Mutating an antibody Fv against AP complex subunit sigma

The binder covers a mostly helical surface of AP complex subunit sigma from Glomeromycetes, where hydrophobic side chains lie among charged and polar ones.

Target sequence: MLRFFLFINKQGQTRFSRYYNVQLQPEERVLMEADISRKCLKRGDSQCSIFEFREYKLAFRRYASLFFVIGFDEEENHLAILELVHAYVEILNAYFDNVCELDIMFNIEKVHVILEEMVLNGRIVETNKNNVLAPVLEMDKTSK

Starting antibody Fv: VH: QVQLQESGPGLVKPSETLSLTCTVSGFSVSYYGWHWVRQAPGKGLEWLGVIDTFGETHYNTPFTSRLTISVDTSKNQFSLKLSSVTAADTAVYYCARPGTRGLLHWGQGTLVTVSS VL: EIVLTQSPDFQSVTPKEKVTITCRASQSISKNLHWYQQKPDQSPKLLIKHASKLESGIPSRFSGSGSGTDFTLTINSLEAEDAATYYCQQSLSLPFTFGQGTKLEIK

Computed backbone of the complex, before any changes:
Amino acid sequence: MLRFFLFINKQGQTRFSRYYNVQLQPEERVLMEADISRKCLKRGDSQCSIFEFREYKLAFRRYASLFFVIGFDEEENHLAILELVHAYVEILNAYFDNVCELDIMFNIEKVHVILEEMVLNGRIVETNKNNVLAPVLEMDKTSK
Amino acid sequence: QVQLQESGPGLVKPSETLSLTCTVSGFSVSYYGWHWVRQAPGKGLEWLGVIDTFGETHYNTPFTSRLTISVDTSKNQFSLKLSSVTAADTAVYYCARPGTRGLLHWGQGTLVTVSS
Amino acid sequence: EIVLTQSPDFQSVTPKEKVTITCRASQSISKNLHWYQQKPDQSPKLLIKHASKLESGIPSRFSGSGSGTDFTLTINSLEAEDAATYYCQQSLSLPFTFGQGTKLEIK
């Protein structure tokens, strides 16, 4: 089961979070996210890796000034999680045309909506770029 | 449909604080960065600052000591306060929200005149 | 801070002609450049985003090009309603900055 998605900058600031059935108070989440940020920075020049963290496994991808992080249970297939990290970043890049930290800081709704098309209640339901983006682009037409 | 509307006093005395509110309808203020832009009469556009989705503010350099941008999520509004105003602060003030790129949604603008 | 310089400041134009407005950035901004139209007593209106992408509802006579430091807005066949002031704006970094504007008038 997927437990959380995070985008964290190099200063340890969380720029996006989504949790699935995690029993943590807001202040505990802040501390955990700061710890995750430090662990990702210590991984050196790695573009993507999986490692143990508390009761979770973390998969992360470094992109621009951000770490894209997925926390998950031992039951998940590691290759599928690495493919999900890659797919999510590529779909954000397609939507935002090279996504950056400012896009997330100023337009977080679409970051949430794209994730919700891909993941339902901690389960992967869609990873095809066109299938994910089609409903999101339709929302843009109606809100304009 | 997204709508933004600026409100506040049209006349402010020198040395006082200019205070404006932008009322947002059509969606929650929590999901976007909220920008303020102004335009002095007959002049170009000047970006003032933004409050991001995390509640952090970023101000244009000339305004860092005088500008405060804030959000009231219960009223779905965000606000501008500019202290110690002078005649140079006379302008039309716009609130704005980004689209996927660029500032897509703008309020109608409100003229604020700084005069004794 | 990234400075944007537009050219020309002012242009008087005959209907149906092609109009070109340029914007030059003081450093590379990749494609993080947007174009706005502002008619008298109106709010700015986004025309072109990300250097070349036409915003929904904008007439196809408007187009944008460029990357890095040199950008162009083109109106291929000017209409009378296109009389306005045009601004470029960069979104690579904070603070966001605007060009000084280009005013188009109809002869």
């Amino acid at each position: 089961m997927l437990r959380f998605f995070l985008f964290i900058n190099k200063q340890g600031q969380t720029r996006f979070s989504r949790y699935y059935n995690v029993q943590l108070q807001p202040e505990e989440r802040v501390l955990m996210e700061a710890d995750i940020s430090r662990k990702c920075l210590k991984r050196g020049d790695s573009q993507c890796s999986i490692f143990e963290f508390r009761e979770y496994k973390l998969a992360f991808r470094r992109y621009a000034s951000l770490f894209f992080v997925i926390g998950f249970d031992e039951e998940e297939n590691h290759l599928a999680i690495l493919e999900l990290v890659h797919a999510y970043v590529e779909i954000l890049n397609a939507y935002f045309d090279n996504v950056c930290e400012l896009d997330i800081m100023f337009n977080i709704e679409k970051v949430h909506v794209i994730l919700e098309e891909m993941v339902l209640n901690g389960r992967i339901v869609e990873t095809n770029k066109n299938n994910v983006l089609a409903p999101v682009l339709e929302m843009d037409k109606t809100s304009k | 449909q997204v709508q933004l509307q600026e409100s506040g006093p049209g006349l402010v005395k020198p040395s006082e604080t200019l205070s404006l509110t932008c009322t947002v309808s059509g969606f929650s203020v929590s999901y976007y960065g909220w920008h303020w832009v102004r335009q002095a009469p007959g002049k170009g556009l000047e970006w003032l600052g933004v409050i991001d989705t995390f509640g952090e503010t970023h101000y244009n350099t000339p305004f860092t000591s005088r500008l405060t941008i804030s959000v009231d999520t219960s009223k779905n509004q965000f606000s501008l306060k500019l202290s110690s105003v002078t005649a140079a602060d006379t302008a039309v003030y716009y609130c704005a929200r980004p689209g996927t790129r660029g500032l897509l949604h703008w309020g109608q603008g409100t003229l604020v005149t700084v005069s004794s | 801070e990234i400075v944007l310089t537009q050219s020309p400041d002012f242009q008087s134009v005959t209907p149906k002609e092609k109009v070109t407005i340029t914007c030059r950035a003081s450093q590379s901004i990749s494609k993080n450049l947007h174009w706005y139209q502002q008619k008298p007593d109106q709010s700015p209106k986004l025309l072109i985003k990300h250097a070349s992408k036409l915003e929904s509802g904008i007439p196809s006579r408007f187009s944008g090009s460029g990357s890095g430091t040199d950008f162009t807005l083109t109106i291929n066949s000017l209409e009378a309603e296109d009389a306005a002031t045009y601004y470029c704006q960069q979104s690579l970094s904070l603070p966001f900055t605007f060009g000084q504007g280009t005013k188009l008038e109809i002869k």

HC and LC mark the binder's heavy and light chains, and numbering is sequential along each chain. Every structure and every verdict on binding comes from computation rather than measurement. Each variant is built on and compared with the reference, the best design so far, beginning with the starting Fv.

Does HC F54R favour or disfavour binding? It is predicted to disfavour it. In CDR-H2, HC F54 rests against target T14, R15, M105 and I108, whereas the arginine variant cannot be placed reliably. Losing the ring and bringing a positive charge near target R15 are both plausible causes.

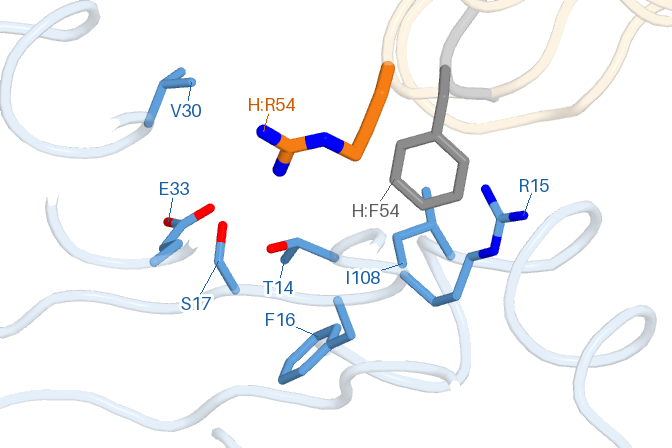
HC F54R near target T14, R15 and I108, with the old side chain grey, the new one orange and target residues blue. Dashes in these pictures mark polar contacts in a single prediction; the text goes by what most predictions agree on, which may be fewer bonds.

Would dropping HC R101A from the panel mean missing a better binder? No, predicted binding declines. In CDR-H3, HC R101 forms a salt bridge with target D103 and hydrogen-bonds to the backbone of target F96 and D97. An alanine side chain can do neither, which may be why no dependable complex emerges.

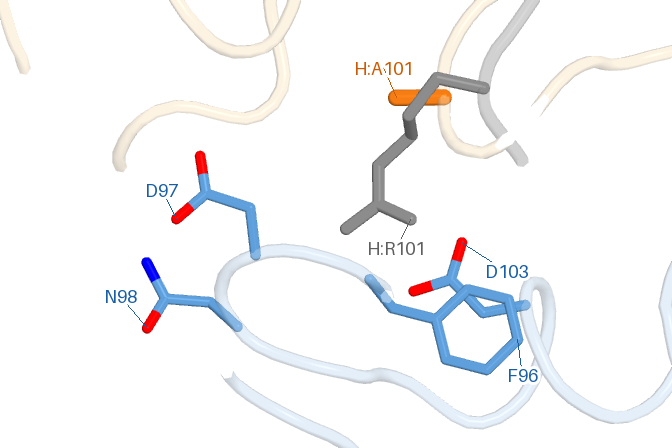
HC R101A beside target F96, D97 and D103.

If HC T100G and LC L92N are made together, does binding suffer? No, it is predicted to improve, and this variant becomes the reference. In CDR-H3, threonine's contact with target Y95 gives way to a hydrogen bond from the glycine backbone to target N107. HC R101 gains contacts with target C100 and L102, while some packing on target I108 and E109 is lost. LC position 92, in CDR-L3, only grazes target L102 before and after. Glycine may let its loop settle differently, but neither mutation can be credited alone.

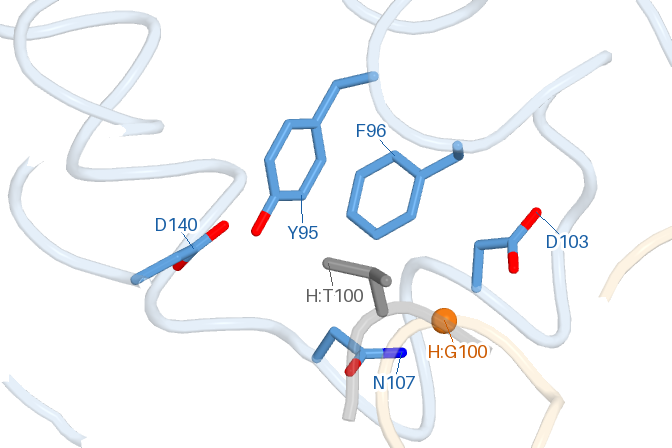
HC T100G with target Y95, D103 and N107.

Is the variant with HC Y31S and HC F54D better, worse or equivalent? It is predicted to be far worse. HC Y31, in CDR-H1, lies against target E109, and HC F54 against target R15 and M105. With both rings gone, no convincing binding mode remains. Aspartate might have paired with target R15, so lost packing seems to outweigh any attraction, though the mutations' effects cannot be separated.

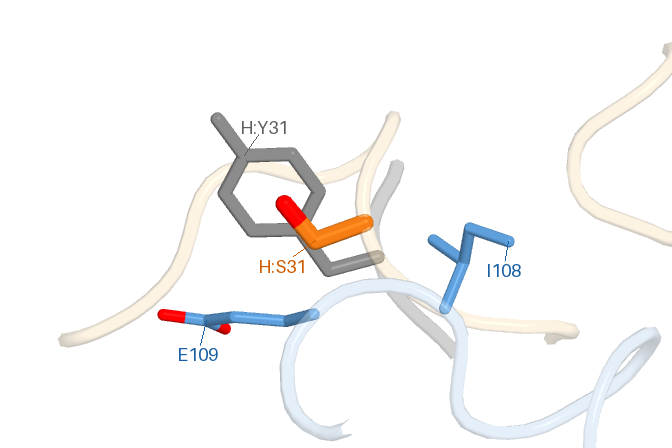
HC Y31S next to target I108 and E109.

Is binding favoured or disfavoured by HC H58Y? It is disfavoured in the prediction. Either ring at this CDR-H2 position touches target M105. Elsewhere, HC Y32 gains packing on target E109 and HC L104 on target K144, so the contacts do not explain the decline.

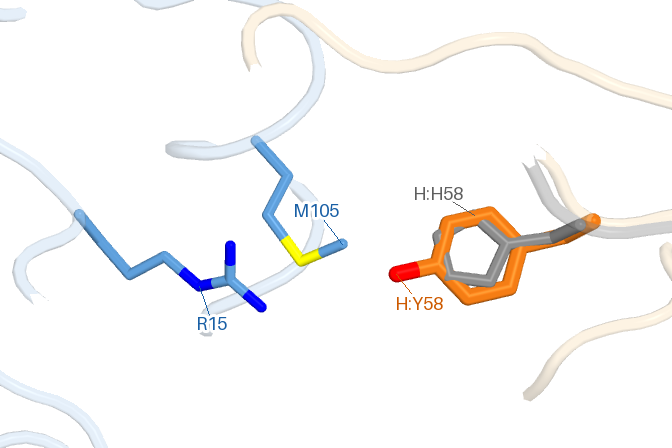
HC H58Y with target R15 and M105.

Would discarding the variant with HC T53V and HC R101S cost a better binder? No, computed binding falls sharply. In CDR-H2, HC T53 hydrogen-bonds to the backbone of target M105 and touches target I108. HC R101 lies along target C100 and L102 and pairs with target D103. The variant has no reliable pose. Given the alanine result, losing the arginine is a likely cause, but this pair cannot establish that.

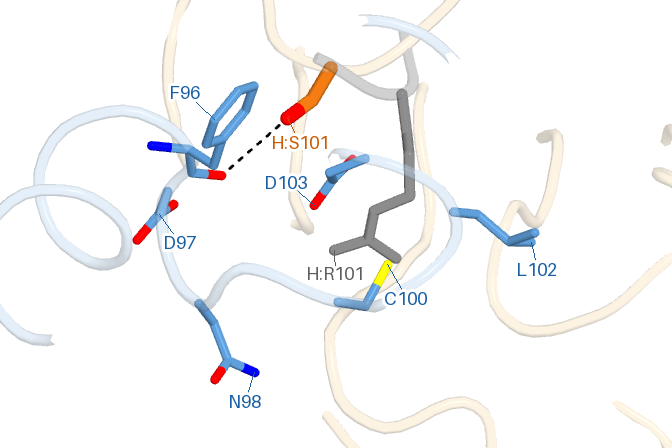
HC R101S near target C100, L102 and D103.

Would binding suffer with HC D52K? Yes, and the predicted loss is large. HC D52, in CDR-H2, fits against target M105 and F106, and the lysine variant finds no trustworthy placement. Aspartate has no salt bridge to the target to lose, so lysine may simply be too long, or its charge may disturb the loop.

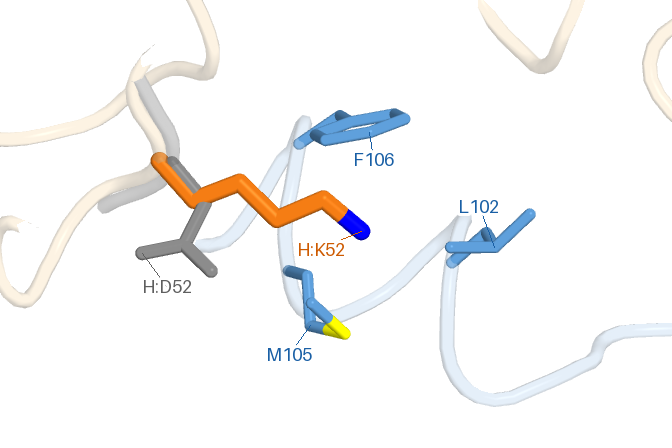
HC D52K laid onto the earlier design's pose, beside target L102, M105 and F106.

Does LC F96I give a better, worse or equivalent binder? A worse one, by prediction. Isoleucine in CDR-L3 still reaches target F106, but HC D52 and LC L94 lose touch with that ring, although HC F54 regains target I108. The larger, flat phenylalanine probably completes a snugger pocket around target F106.

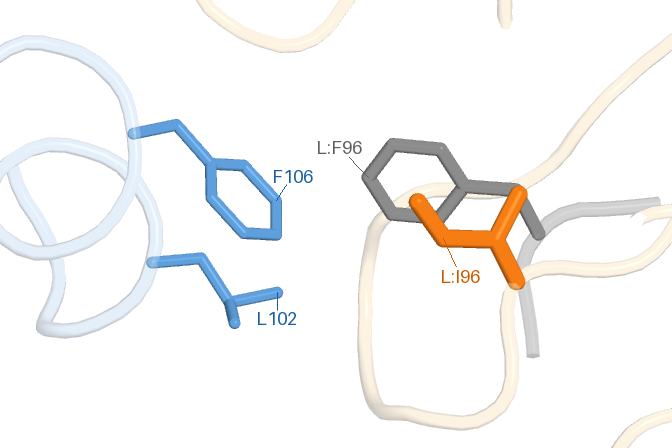
LC F96I with target L102 and F106.

Does HC G100H favour binding or work against it? It does neither in the prediction, so glycine stays. Histidine contacts target Y95 and F96 and hydrogen-bonds to the backbone of target Y95, while the backbone bond to target N107 shifts to HC G99. The added contacts may be offset by the loss of glycine's flexibility.

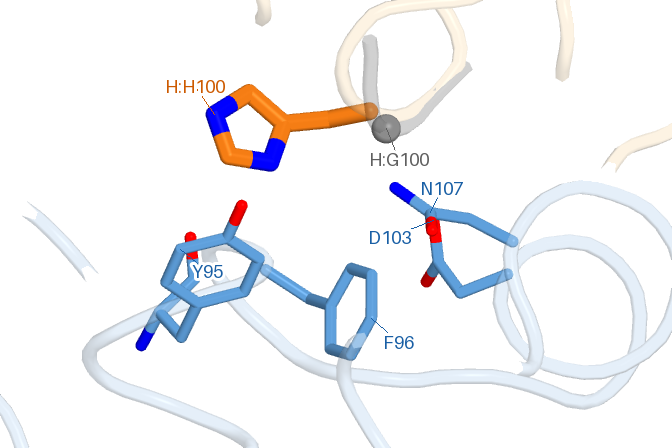
HC G100H near target Y95, F96 and N107.

Would leaving out HC T53V, on its own, mean missing a better binder? Yes, it is predicted to bind better, and it joins the reference. Valine gives up threonine's hydroxyl bond to target M105 but keeps the bond between the backbones. Its packing now extends beyond target I108 to M105 and F106, and HC F54 again reaches target I108. A methyl group seems to suit this hydrophobic patch better than a hydroxyl. The result also points to HC R101S as the problem in the earlier pair.

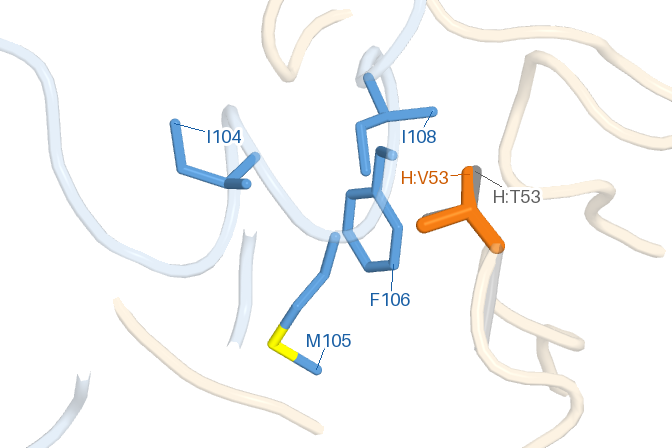
HC T53V beside target M105, F106 and I108.

If HC P98F is introduced, does binding suffer? No, it is expected to hold steady, and proline is retained. Both residues meet target F106 from CDR-H3. HC Y31 gains packing on target I108, but HC G100 loses its bond to target N107, and HC R101 its contacts with target C100 and L102. The extra bulk appears to rearrange the interface without net benefit.

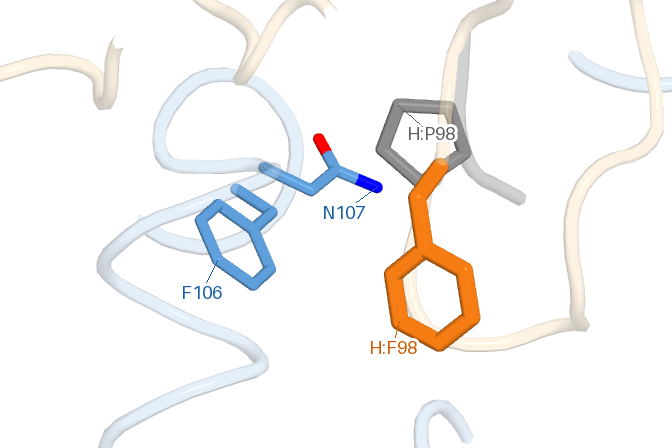
HC P98F with target F106 and N107.

How does LC S56A compare: better, worse or equivalent? It is computed to be equivalent and is not carried forward. Serine and alanine at this CDR-L2 position both merely brush target K144, so the hydroxyl probably contributes little.

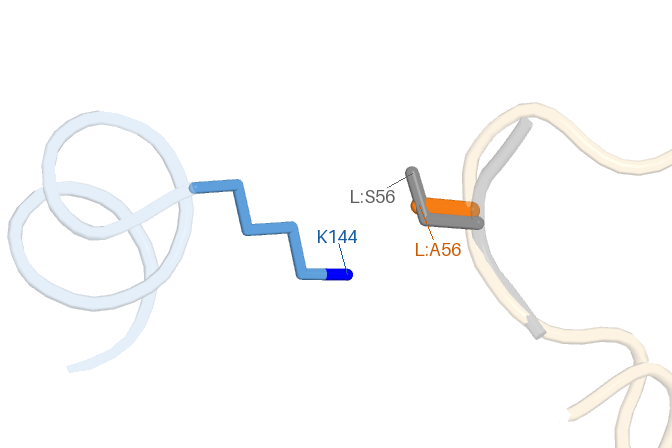
LC S56A near target K144.

Is HC R101F favourable or unfavourable for binding? It is predicted to be strongly unfavourable. Arginine supplies packing along target C100, L102 and D103 as well as the salt bridge, and with phenylalanine the complex cannot be modelled with confidence. A rigid, nonpolar ring is presumably a poor partner for the carboxylate of target D103.

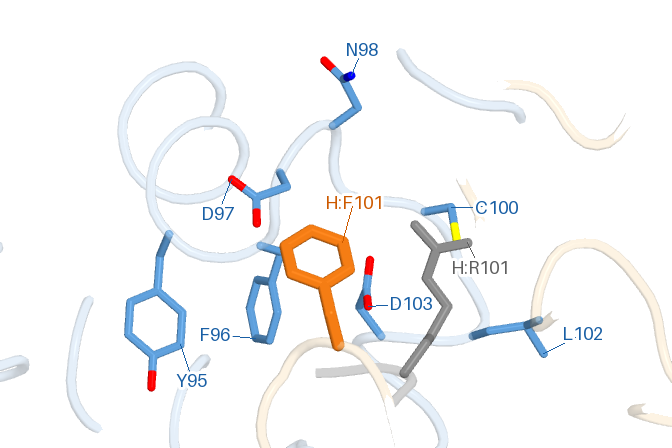
HC R101F laid onto the earlier design's pose, with target C100, L102 and D103.

Would passing over HC G102I mean overlooking a better binder? Yes, modelled binding improves, and this variant becomes the reference. Neither residue at this CDR-H3 position makes a lasting contact with the target. Next door, however, HC R101 regains hydrogen bonds to the backbone of target F96 and D97 and adds one from its own backbone to target D103. Its contact with target L102 goes, as does the bond from HC G100 to target N107. Isoleucine may act indirectly, shaping the loop that presents the arginine.

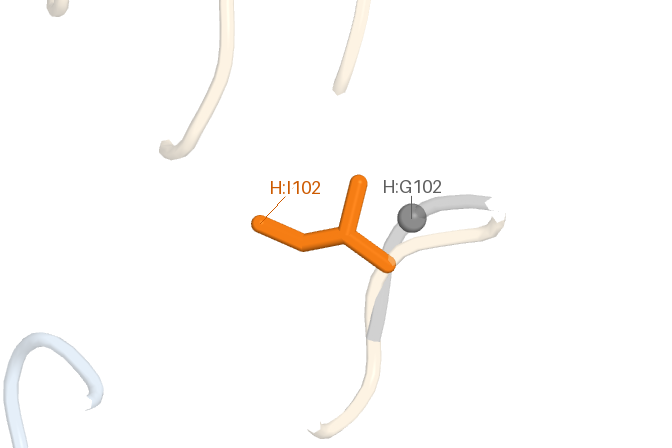
HC G102I, with no target residue close enough to be drawn.

Do HC Y31D and HC R101H together make a better, worse or equivalent binder? The prediction is a worse one. Aspartate loses tyrosine's backbone bond to target I108 and puts a negative charge near target E109, while HC Y32 loses its hydrogen bond to target E109 and its contact with target N107. Histidine touches target C100, L102 and F106 and hydrogen-bonds to target D103, but lacks the salt bridge and the bonds to target F96 and D97. Repulsion and weaker anchoring could each contribute.

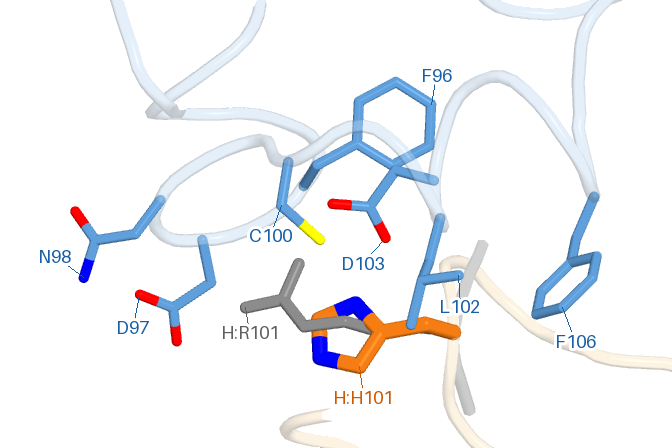
HC R101H among target C100, L102, D103 and F106.

The best design overall carries HC T53V, HC T100G, HC G102I and LC L92N. It is predicted to bind far better than the starting Fv, with a confidently modelled interface.

Final sequence: VH: QVQLQESGPGLVKPSETLSLTCTVSGFSVSYYGWHWVRQAPGKGLEWLGVIDVFGETHYNTPFTSRLTISVDTSKNQFSLKLSSVTAADTAVYYCARPGGRILLHWGQGTLVTVSS VL: EIVLTQSPDFQSVTPKEKVTITCRASQSISKNLHWYQQKPDQSPKLLIKHASKLESGIPSRFSGSGSGTDFTLTINSLEAEDAATYYCQQSNSLPFTFGQGTKLEIK

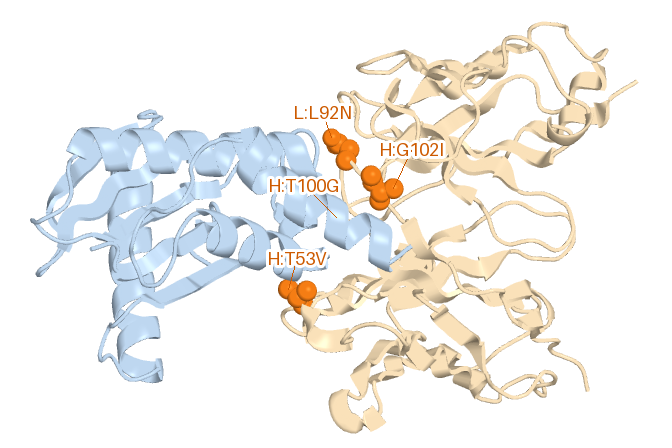
The final complex, with the target pale blue, the binder pale orange and side chains that differ from the start as orange spheres.

The predictions favour a binder that closely surrounds target M105 and F106. That means an aromatic ring at LC 96, a small hydrophobic side chain at HC 53, aspartate over lysine at HC 52 and histidine over tyrosine at HC 58. Phenylalanine at HC 54 extends the packing to target R15 and I108.

They also favour arginine at HC 101, pairing with target D103 and reaching the nearby target backbone, apparently helped by isoleucine at HC 102. There is more latitude at HC 98 and LC 56, and HC 100 accepts glycine or histidine. The changes to avoid are replacing that arginine, putting a charge at HC 54 and, on evidence from paired mutations only, giving up HC Y31, for instance for an acidic residue facing target E109.